Side-chain substitutions in a minibinder against a cellobiose-specific PTS system IIA component

The target, the cellobiose-specific PTS system IIA component from Leuconostoc: MDMNSKYDLTNDAMQIIVWAGDARQLIMTALEKIAQHQFSKTRSLLDEAESLLNNAHKIQSRYMSLEASGTHIPYSVLFNHAQDSLMITMSELNIAKKMSIIMKSEVKNHE

The starting design, an 81-residue minibinder: SKGFAELIAKVKAAKKEAREKGMTGFAELFQDIEALVEKKKAKFEAMEDDDPAKKKALEDLVHRDLAELFQDVLKAFKASS

Co-folded model of the target and the binder:
Amino acid sequence: MDMNSKYDLTNDAMQIIVWAGDARQLIMTALEKIAQHQFSKTRSLLDEAESLLNNAHKIQSRYMSLEASGTHIPYSVLFNHAQDSLMITMSELNIAKKMSIIMKSEVKNHE
Amino acid sequence: SKGFAELIAKVKAAKKEAREKGMTGFAELFQDIEALVEKKKAKFEAMEDDDPAKKKALEDLVHRDLAELFQDVLKAFKASS
């Protein structure tokens, strides 16, 4: 790799995919527990997922900064998929957070 | 594409039921899911088709993920209603 290279699309895309995938597993675990009214550790699962997604988002932000400073970023199908995966998973995190609030309220109202 | 439309229809039905039962929190969740599915349907419809098999695989993966999300929220809604 050229040490003057400002980015590595394949490596960066794979890193986003890995972090988003790991975050998604945590989020889906949290959703299952929330649906079963099991709220223990839900906060920590969602916090860990958010941390992973923040890491992935930092890569995306770096690319936005590169383009703003004049670097041409060629189109990459893999990187486009990575960005889509990140966006979906961030939306799933937000939905899981809302569901946790709703389900906690529903349990309190029925007790 | 056909799968996304069917999922949207199911999400809309759940949203309508939640509104009818006065479960506005769940109605909002179903609205958010609907918007997400519609956004992804539109993205794949606009996506260049350089490798049709790869595009189809990505669509199926995204559809499966969104369907799983919907089913988890739906399960909680039915248990609460």

The site is a largely helical surface, met by the binder's second and third helices. Helix 2 runs from target Ile102 and Met103, past Lys98, Ile95 and Ser91, to Ile88 and Asp84. Helix 3 reaches target His81, Arg24 and Leu31, and shares Ile95, Met99 and Met103 with helix 2. All structures and outcomes here are computed from models of the interface, not measured. Each candidate is compared with the baseline, the best design up to that point.

The first candidate, E68I, replaces binder Glu68 on helix 3, which forms a salt bridge with target Arg24. Under this variant, interaction with the target is predicted to be about the same, and the baseline stays. Ile68 finds no lasting partner, which suggests that the salt bridge contributes little on its own.

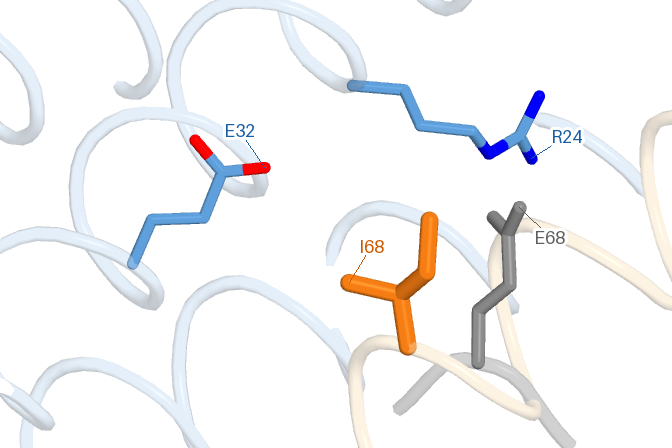
E68I beside target Arg24 and Glu32, with the old side chain in gray, the new one in orange and target residues in blue. In every panel, a dashed line is a polar contact in that particular model; the discussion ignores those that don't recur across predictions.

A76G/A79S alters the end of helix 3, where binder Ala76 rests against target Met99 and Met103 and Ala79 has no steady contact. Provided both substitutions are present, the binder's hold is predicted to tighten greatly, and the pair enters the baseline. Gly76 only grazes target Ala35 and the two methionines, while Ser79 brushes Ala35, His37 and Met103. Binder Lys75 now meets target Ala35, and binder Asp65 gains a backbone hydrogen bond to target Arg24. The helix may settle closer, but neither substitution can be credited alone.

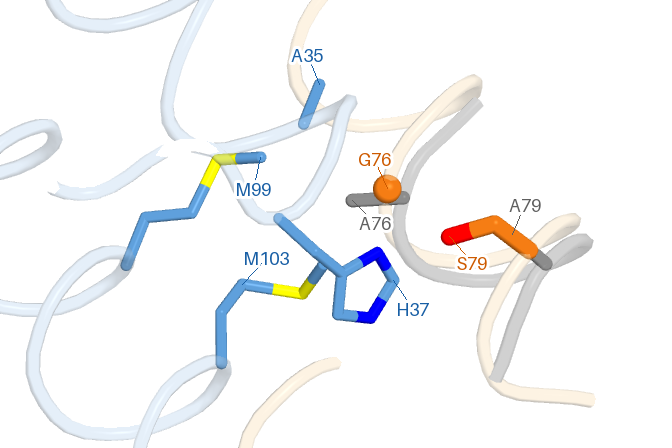
A76G/A79S with target Ala35, His37, Met99 and Met103.

K40E reverses the charge of binder Lys40 on helix 2, which lies against target Ile88 and forms a salt bridge with Asp84. The predicted outcome for engagement of the target is an improvement, and K40E is carried forward. Glu40 keeps only the Ile88 contact. Elsewhere, binder Ile33 reaches target Ile95 and binder Lys75 leaves target Ala35. These contacts do not readily explain why giving up a salt bridge helps.

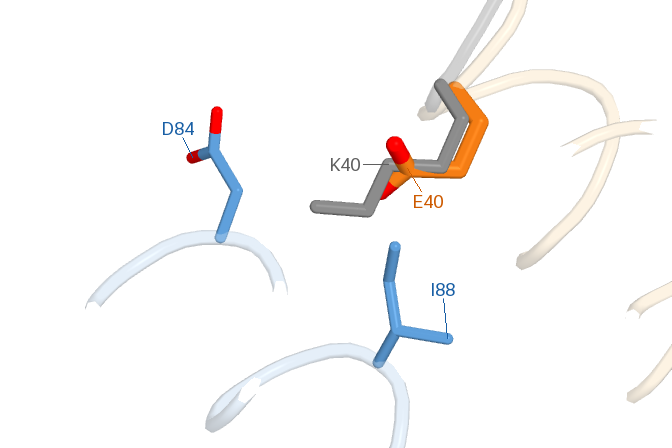
K40E with target Asp84 and Ile88.

L29E replaces binder Leu29, which sits on helix 2 among target Ile95, Lys98, Met99 and Ile102. Under this variant, interaction is predicted to be strongly disfavoured, and the substitution is dropped. The complex cannot be modelled with confidence. A likely cause is the cost of stripping water from a carboxylate in such hydrophobic surroundings.

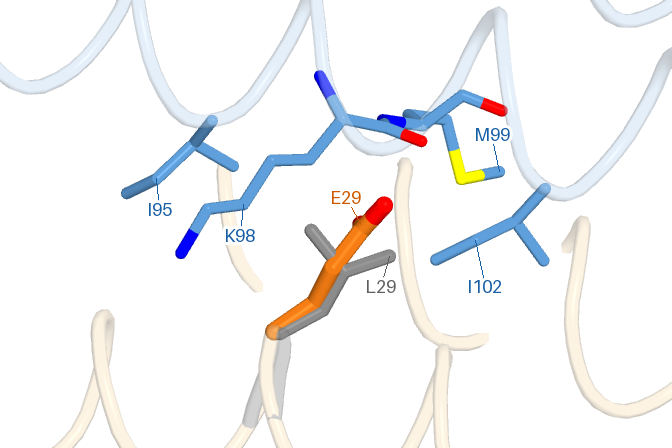
L29E laid onto the baseline's pose, with target Ile95, Lys98, Met99 and Ile102.

L36F enlarges binder Leu36, which meets target Ser91 from the middle of helix 2. With L36F present, the binder's hold is expected to loosen sharply, so leucine stays. No reliable arrangement of the two chains emerges, perhaps because the helices run too close here to admit a rigid aromatic ring.

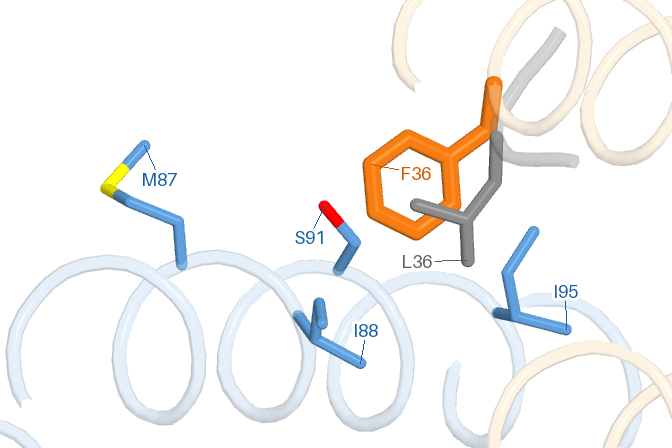
L36F with target Met87, Ile88, Ser91 and Ile95.

G25F adds a side chain at binder Gly25, which lies early in helix 2 and just reaches target Ile102. The computed outcome for engagement is a large loss, and the baseline is unchanged. The binder's placement becomes uncertain. Glycine may allow a close approach that a bulky residue obstructs.

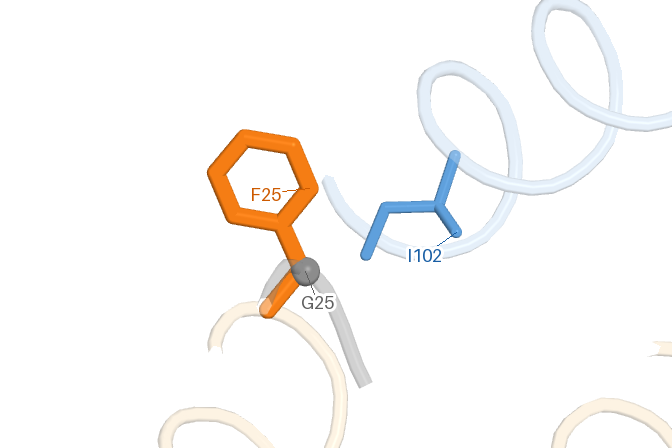
G25F with target Ile102.

I33F exchanges binder Ile33, a helix 2 neighbour of target Ile95, for an aromatic residue. Under this variant, interaction is predicted to be much less favourable, and isoleucine is kept. Phe33 still touches Ile95, but binder Leu69 loses that target residue and meets target Leu31 instead. The ring plausibly disturbs the way the two binder helices share Ile95.

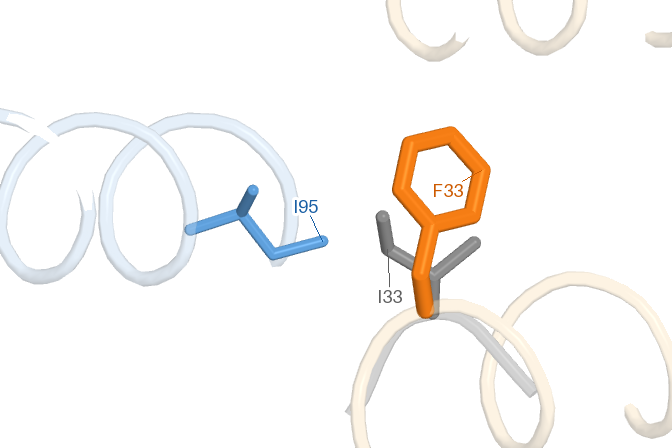
I33F with target Ile95.

D32W/I33V changes binder Asp32, which forms a salt bridge with target Lys98, together with Ile33, which contacts target Ile95. With both present, the modelled hold loosens greatly, and neither is retained. The prediction offers no trustworthy pose. The lost charge pair, the bulk of tryptophan and the shorter reach of valine could each contribute.

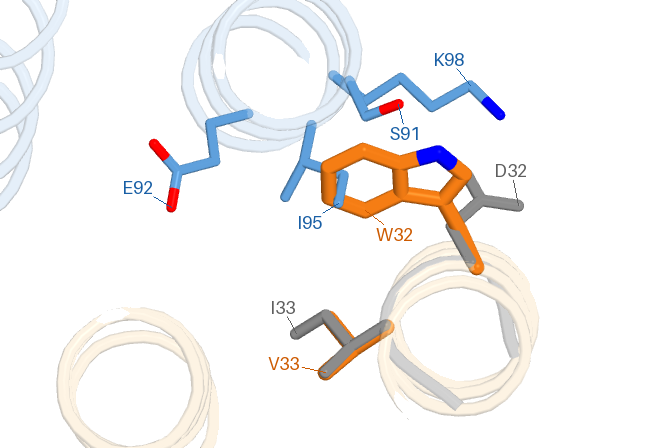
D32W/I33V laid onto the baseline's pose, with target Ser91, Glu92, Ile95 and Lys98.

L69I moves the side-chain branch of binder Leu69, which lies on helix 3 against target Glu92 and Ile95. The predicted outcome is essentially no change, and the baseline stands. Ile69 keeps Ile95 and trades Glu92 for target Met28, while binder Glu40 comes near the like charge of target Asp84. Either aliphatic isomer appears able to cover this patch.

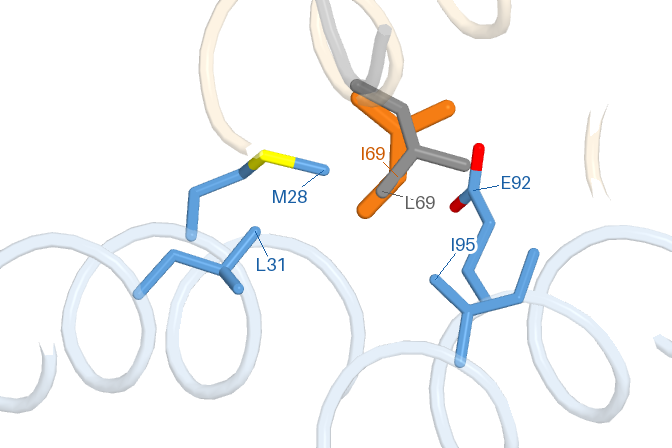
L69I with target Met28, Leu31, Glu92 and Ile95.

D72L removes the charge of binder Asp72, which leans on target Leu31 from helix 3. Under this variant, interaction is predicted to be favoured, and D72L joins the baseline. Leu72 spans target Met28, Leu31 and Glu32. Binder Lys75 regains target Ala35, although binder Ile33 leaves target Ile95 and binder Glu40 sits close to target Asp84. The gain probably comes from covering nonpolar surface, and perhaps from removing an acid near target Glu32.

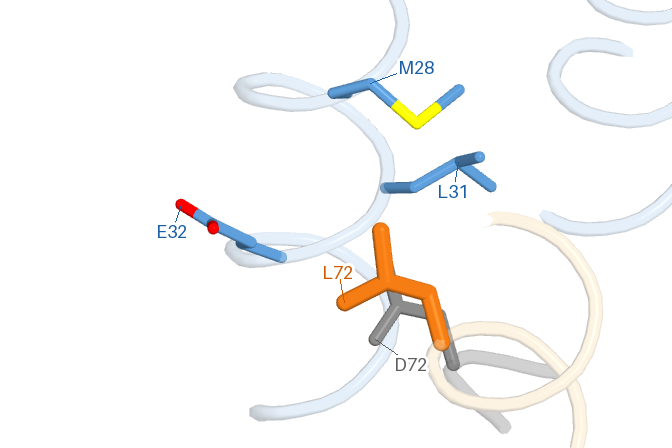
D72L with target Met28, Leu31 and Glu32.

K39L replaces binder Lys39 on helix 2, which makes only glancing contact with target Met87 in the baseline. With K39L present, the binder's hold is expected to stay much as it is, and the substitution is not adopted. Leu39 does settle against Met87, but this contact may be too peripheral to matter.

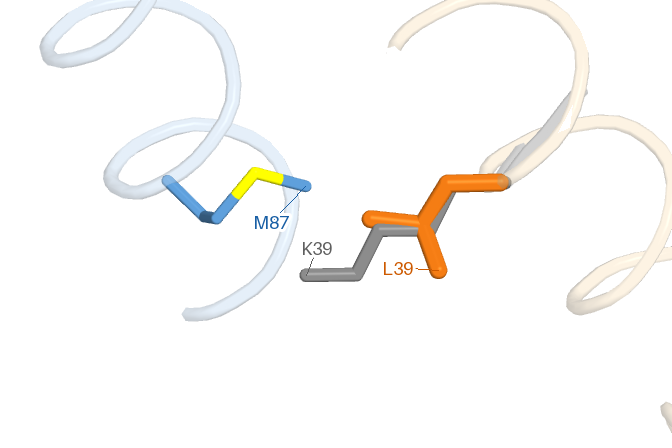
K39L with target Met87.

L29V shortens binder Leu29 within its cluster of target Ile95, Lys98, Met99 and Ile102. The computed outcome for engagement is little change, so leucine remains. Val29 keeps Lys98 and Met99 but loses both isoleucines, and binder Phe26 extends to target Met99. Set beside L29E, this suggests that nonpolar character matters more here than exact size.

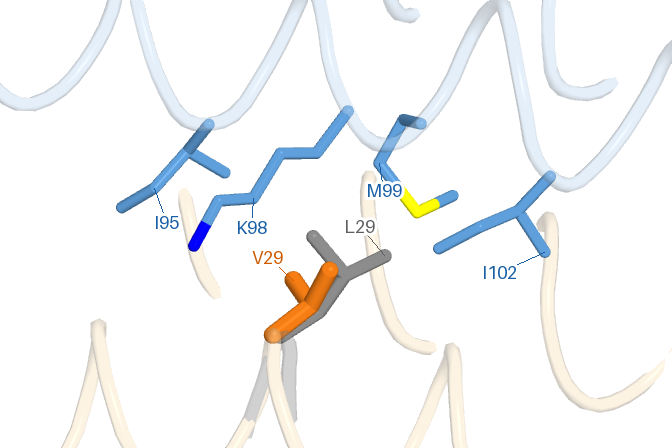
L29V with target Ile95, Lys98, Met99 and Ile102.

S79Q lengthens binder Ser79, which in the current baseline forms a hydrogen bond to the backbone of target Ala35. Under this variant, interaction is predicted to be largely unaffected, and serine stays. Gln79 loses the bond and only skims target Ala35 and His37. A hydrogen bond at the helix end may be worth little because water competes for it.

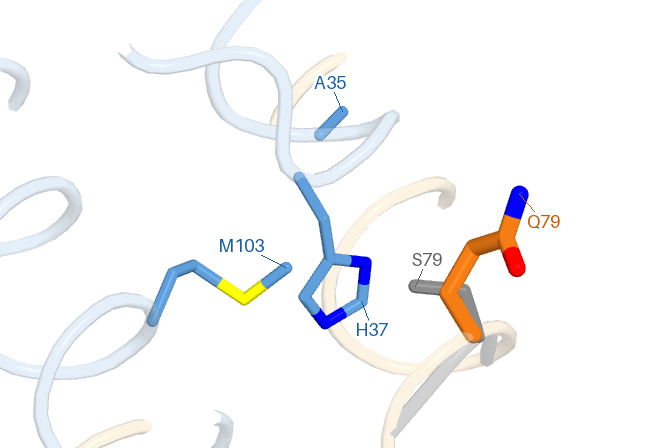
S79Q with target Ala35, His37 and Met103.

K54Q neutralises binder Lys54, which rests on target Val77 from the early part of helix 3. Provided K54Q is present, the modelled hold remains about level, and the baseline is kept. Gln54 touches Val77 more lightly, so neither the charge nor the closer contact seems essential.

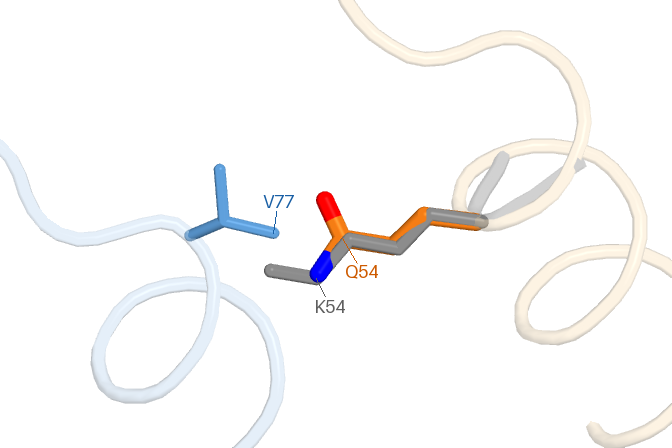
K54Q with target Val77.

E40Q/D65K alters an acid on each helix. Binder Glu40 contacts target Ile88 near the like-charged Asp84, and binder Asp65 lies against target Arg24, making a salt bridge and a backbone hydrogen bond. The predicted outcome is no appreciable change, and the pair is not carried forward. Gln40 keeps Ile88 without the repulsion, and Lys65 keeps everything with Arg24 except the salt bridge. The two effects may cancel, or both may be small.

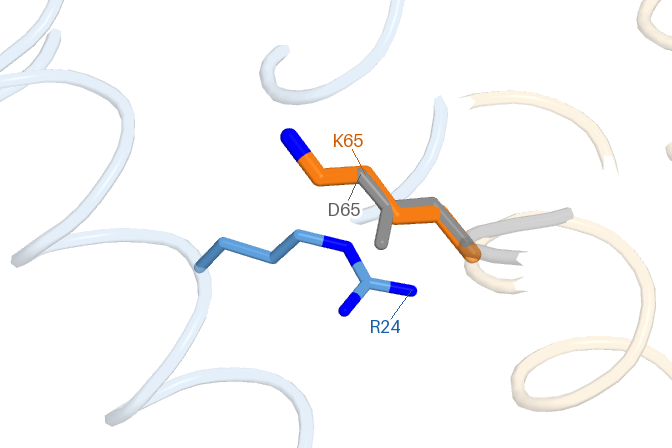
D65K with target Arg24.

G25F/K43H changes both ends of helix 2, where binder Gly25 grazes target Ile102 and binder Lys43 forms a salt bridge with target Asp84. Under this variant, interaction is predicted to be heavily disfavoured, and the baseline stays. Phe25 lies against Ile102, and His43 touches Asp84 without the salt bridge. Since G25F alone does badly on an earlier baseline, it may account for the loss, leaving the effect of K43H unresolved.

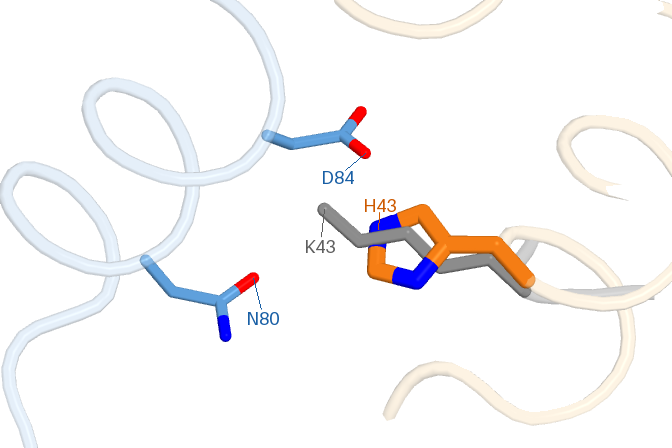
K43H with target Asn80 and Asp84.

D65N turns binder Asp65, a salt-bridge partner of target Arg24, into a neutral amide of similar shape. With D65N present, the binder's hold is expected to remain similar, and aspartate is kept. Asn65 still lies against Arg24 and retains the backbone hydrogen bond. In agreement with the lysine variant, the negative charge appears dispensable, possibly because binder Glu68 also pairs with this arginine.

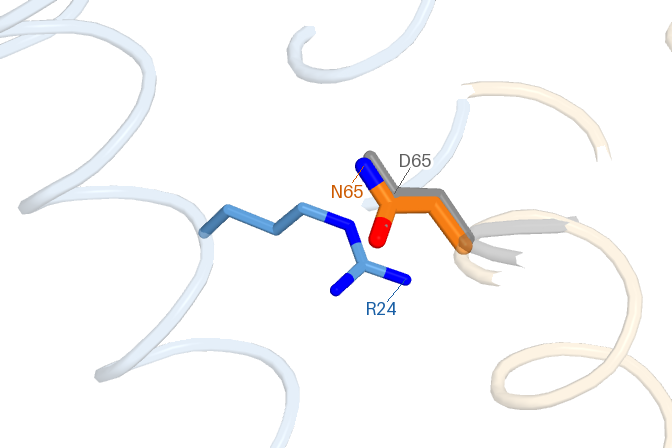
D65N with target Arg24.

V62Q places a longer, polar side chain at binder Val62, which meets target Ile88 from helix 3. The predicted outcome for engagement is a large loss, and valine stays. The binder no longer takes a dependable position on the target. Glutamine probably suits this nonpolar contact poorly through its length, its polarity or both.

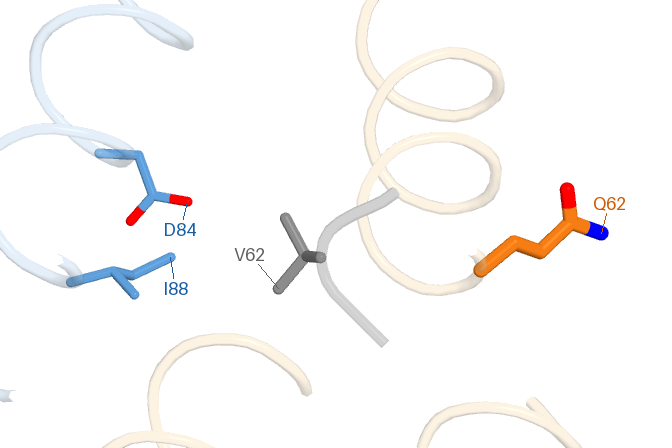
V62Q laid onto the baseline's pose, with target Asp84 and Ile88.

The best design overall carries K40E/D72L/A76G/A79S. It is predicted to engage the target far better than the starting design, and its interface is modelled with confidence.

Its sequence: SKGFAELIAKVKAAKKEAREKGMTGFAELFQDIEALVEKEKAKFEAMEDDDPAKKKALEDLVHRDLAELFQLVLKGFKSSS

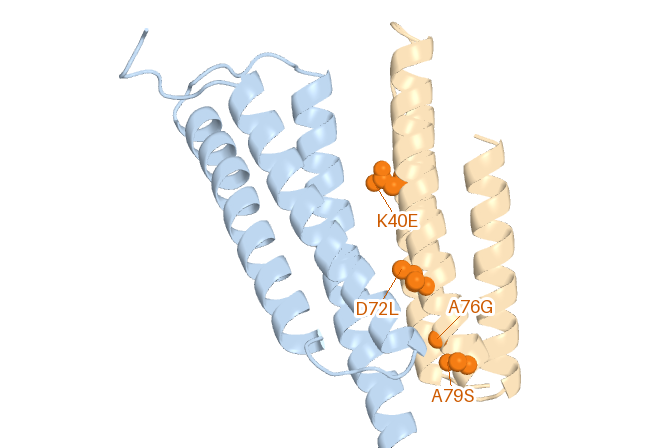
The whole final complex, with the target in pale blue, the binder in pale orange and the side chains that differ from the start as orange spheres.

For this target, the predictions favour two helices that present a closely fitted, mostly aliphatic face. Binder Phe26, Leu29, Leu69 and Val73 cover the patch formed by target Ile95, Met99, Ile102 and Met103, while binder Leu36 and Val62 meet target Ile88. Modest aliphatic exchanges are tolerated at positions 29 and 69. At position 72, leucine is preferred to aspartate against target Met28 and Leu31. Gly76 and Ser79 are favoured as a pair near target Ala35, and glutamate is preferred to lysine at position 40 for reasons the contacts leave open.

Around this core, the salt bridges from binder positions 65 and 68 to target Arg24 can each be given up singly, and the substitutions tried at 39 and 54, like S79Q, make little predicted difference. The bridges from binder Asp32 to target Lys98 and from binder Lys43 to target Asp84 persist in the best design, though their individual worth is untested. The predictions argue against phenylalanine at binder positions 25, 33 and 36, an acid at 29 and a long polar side chain at 62.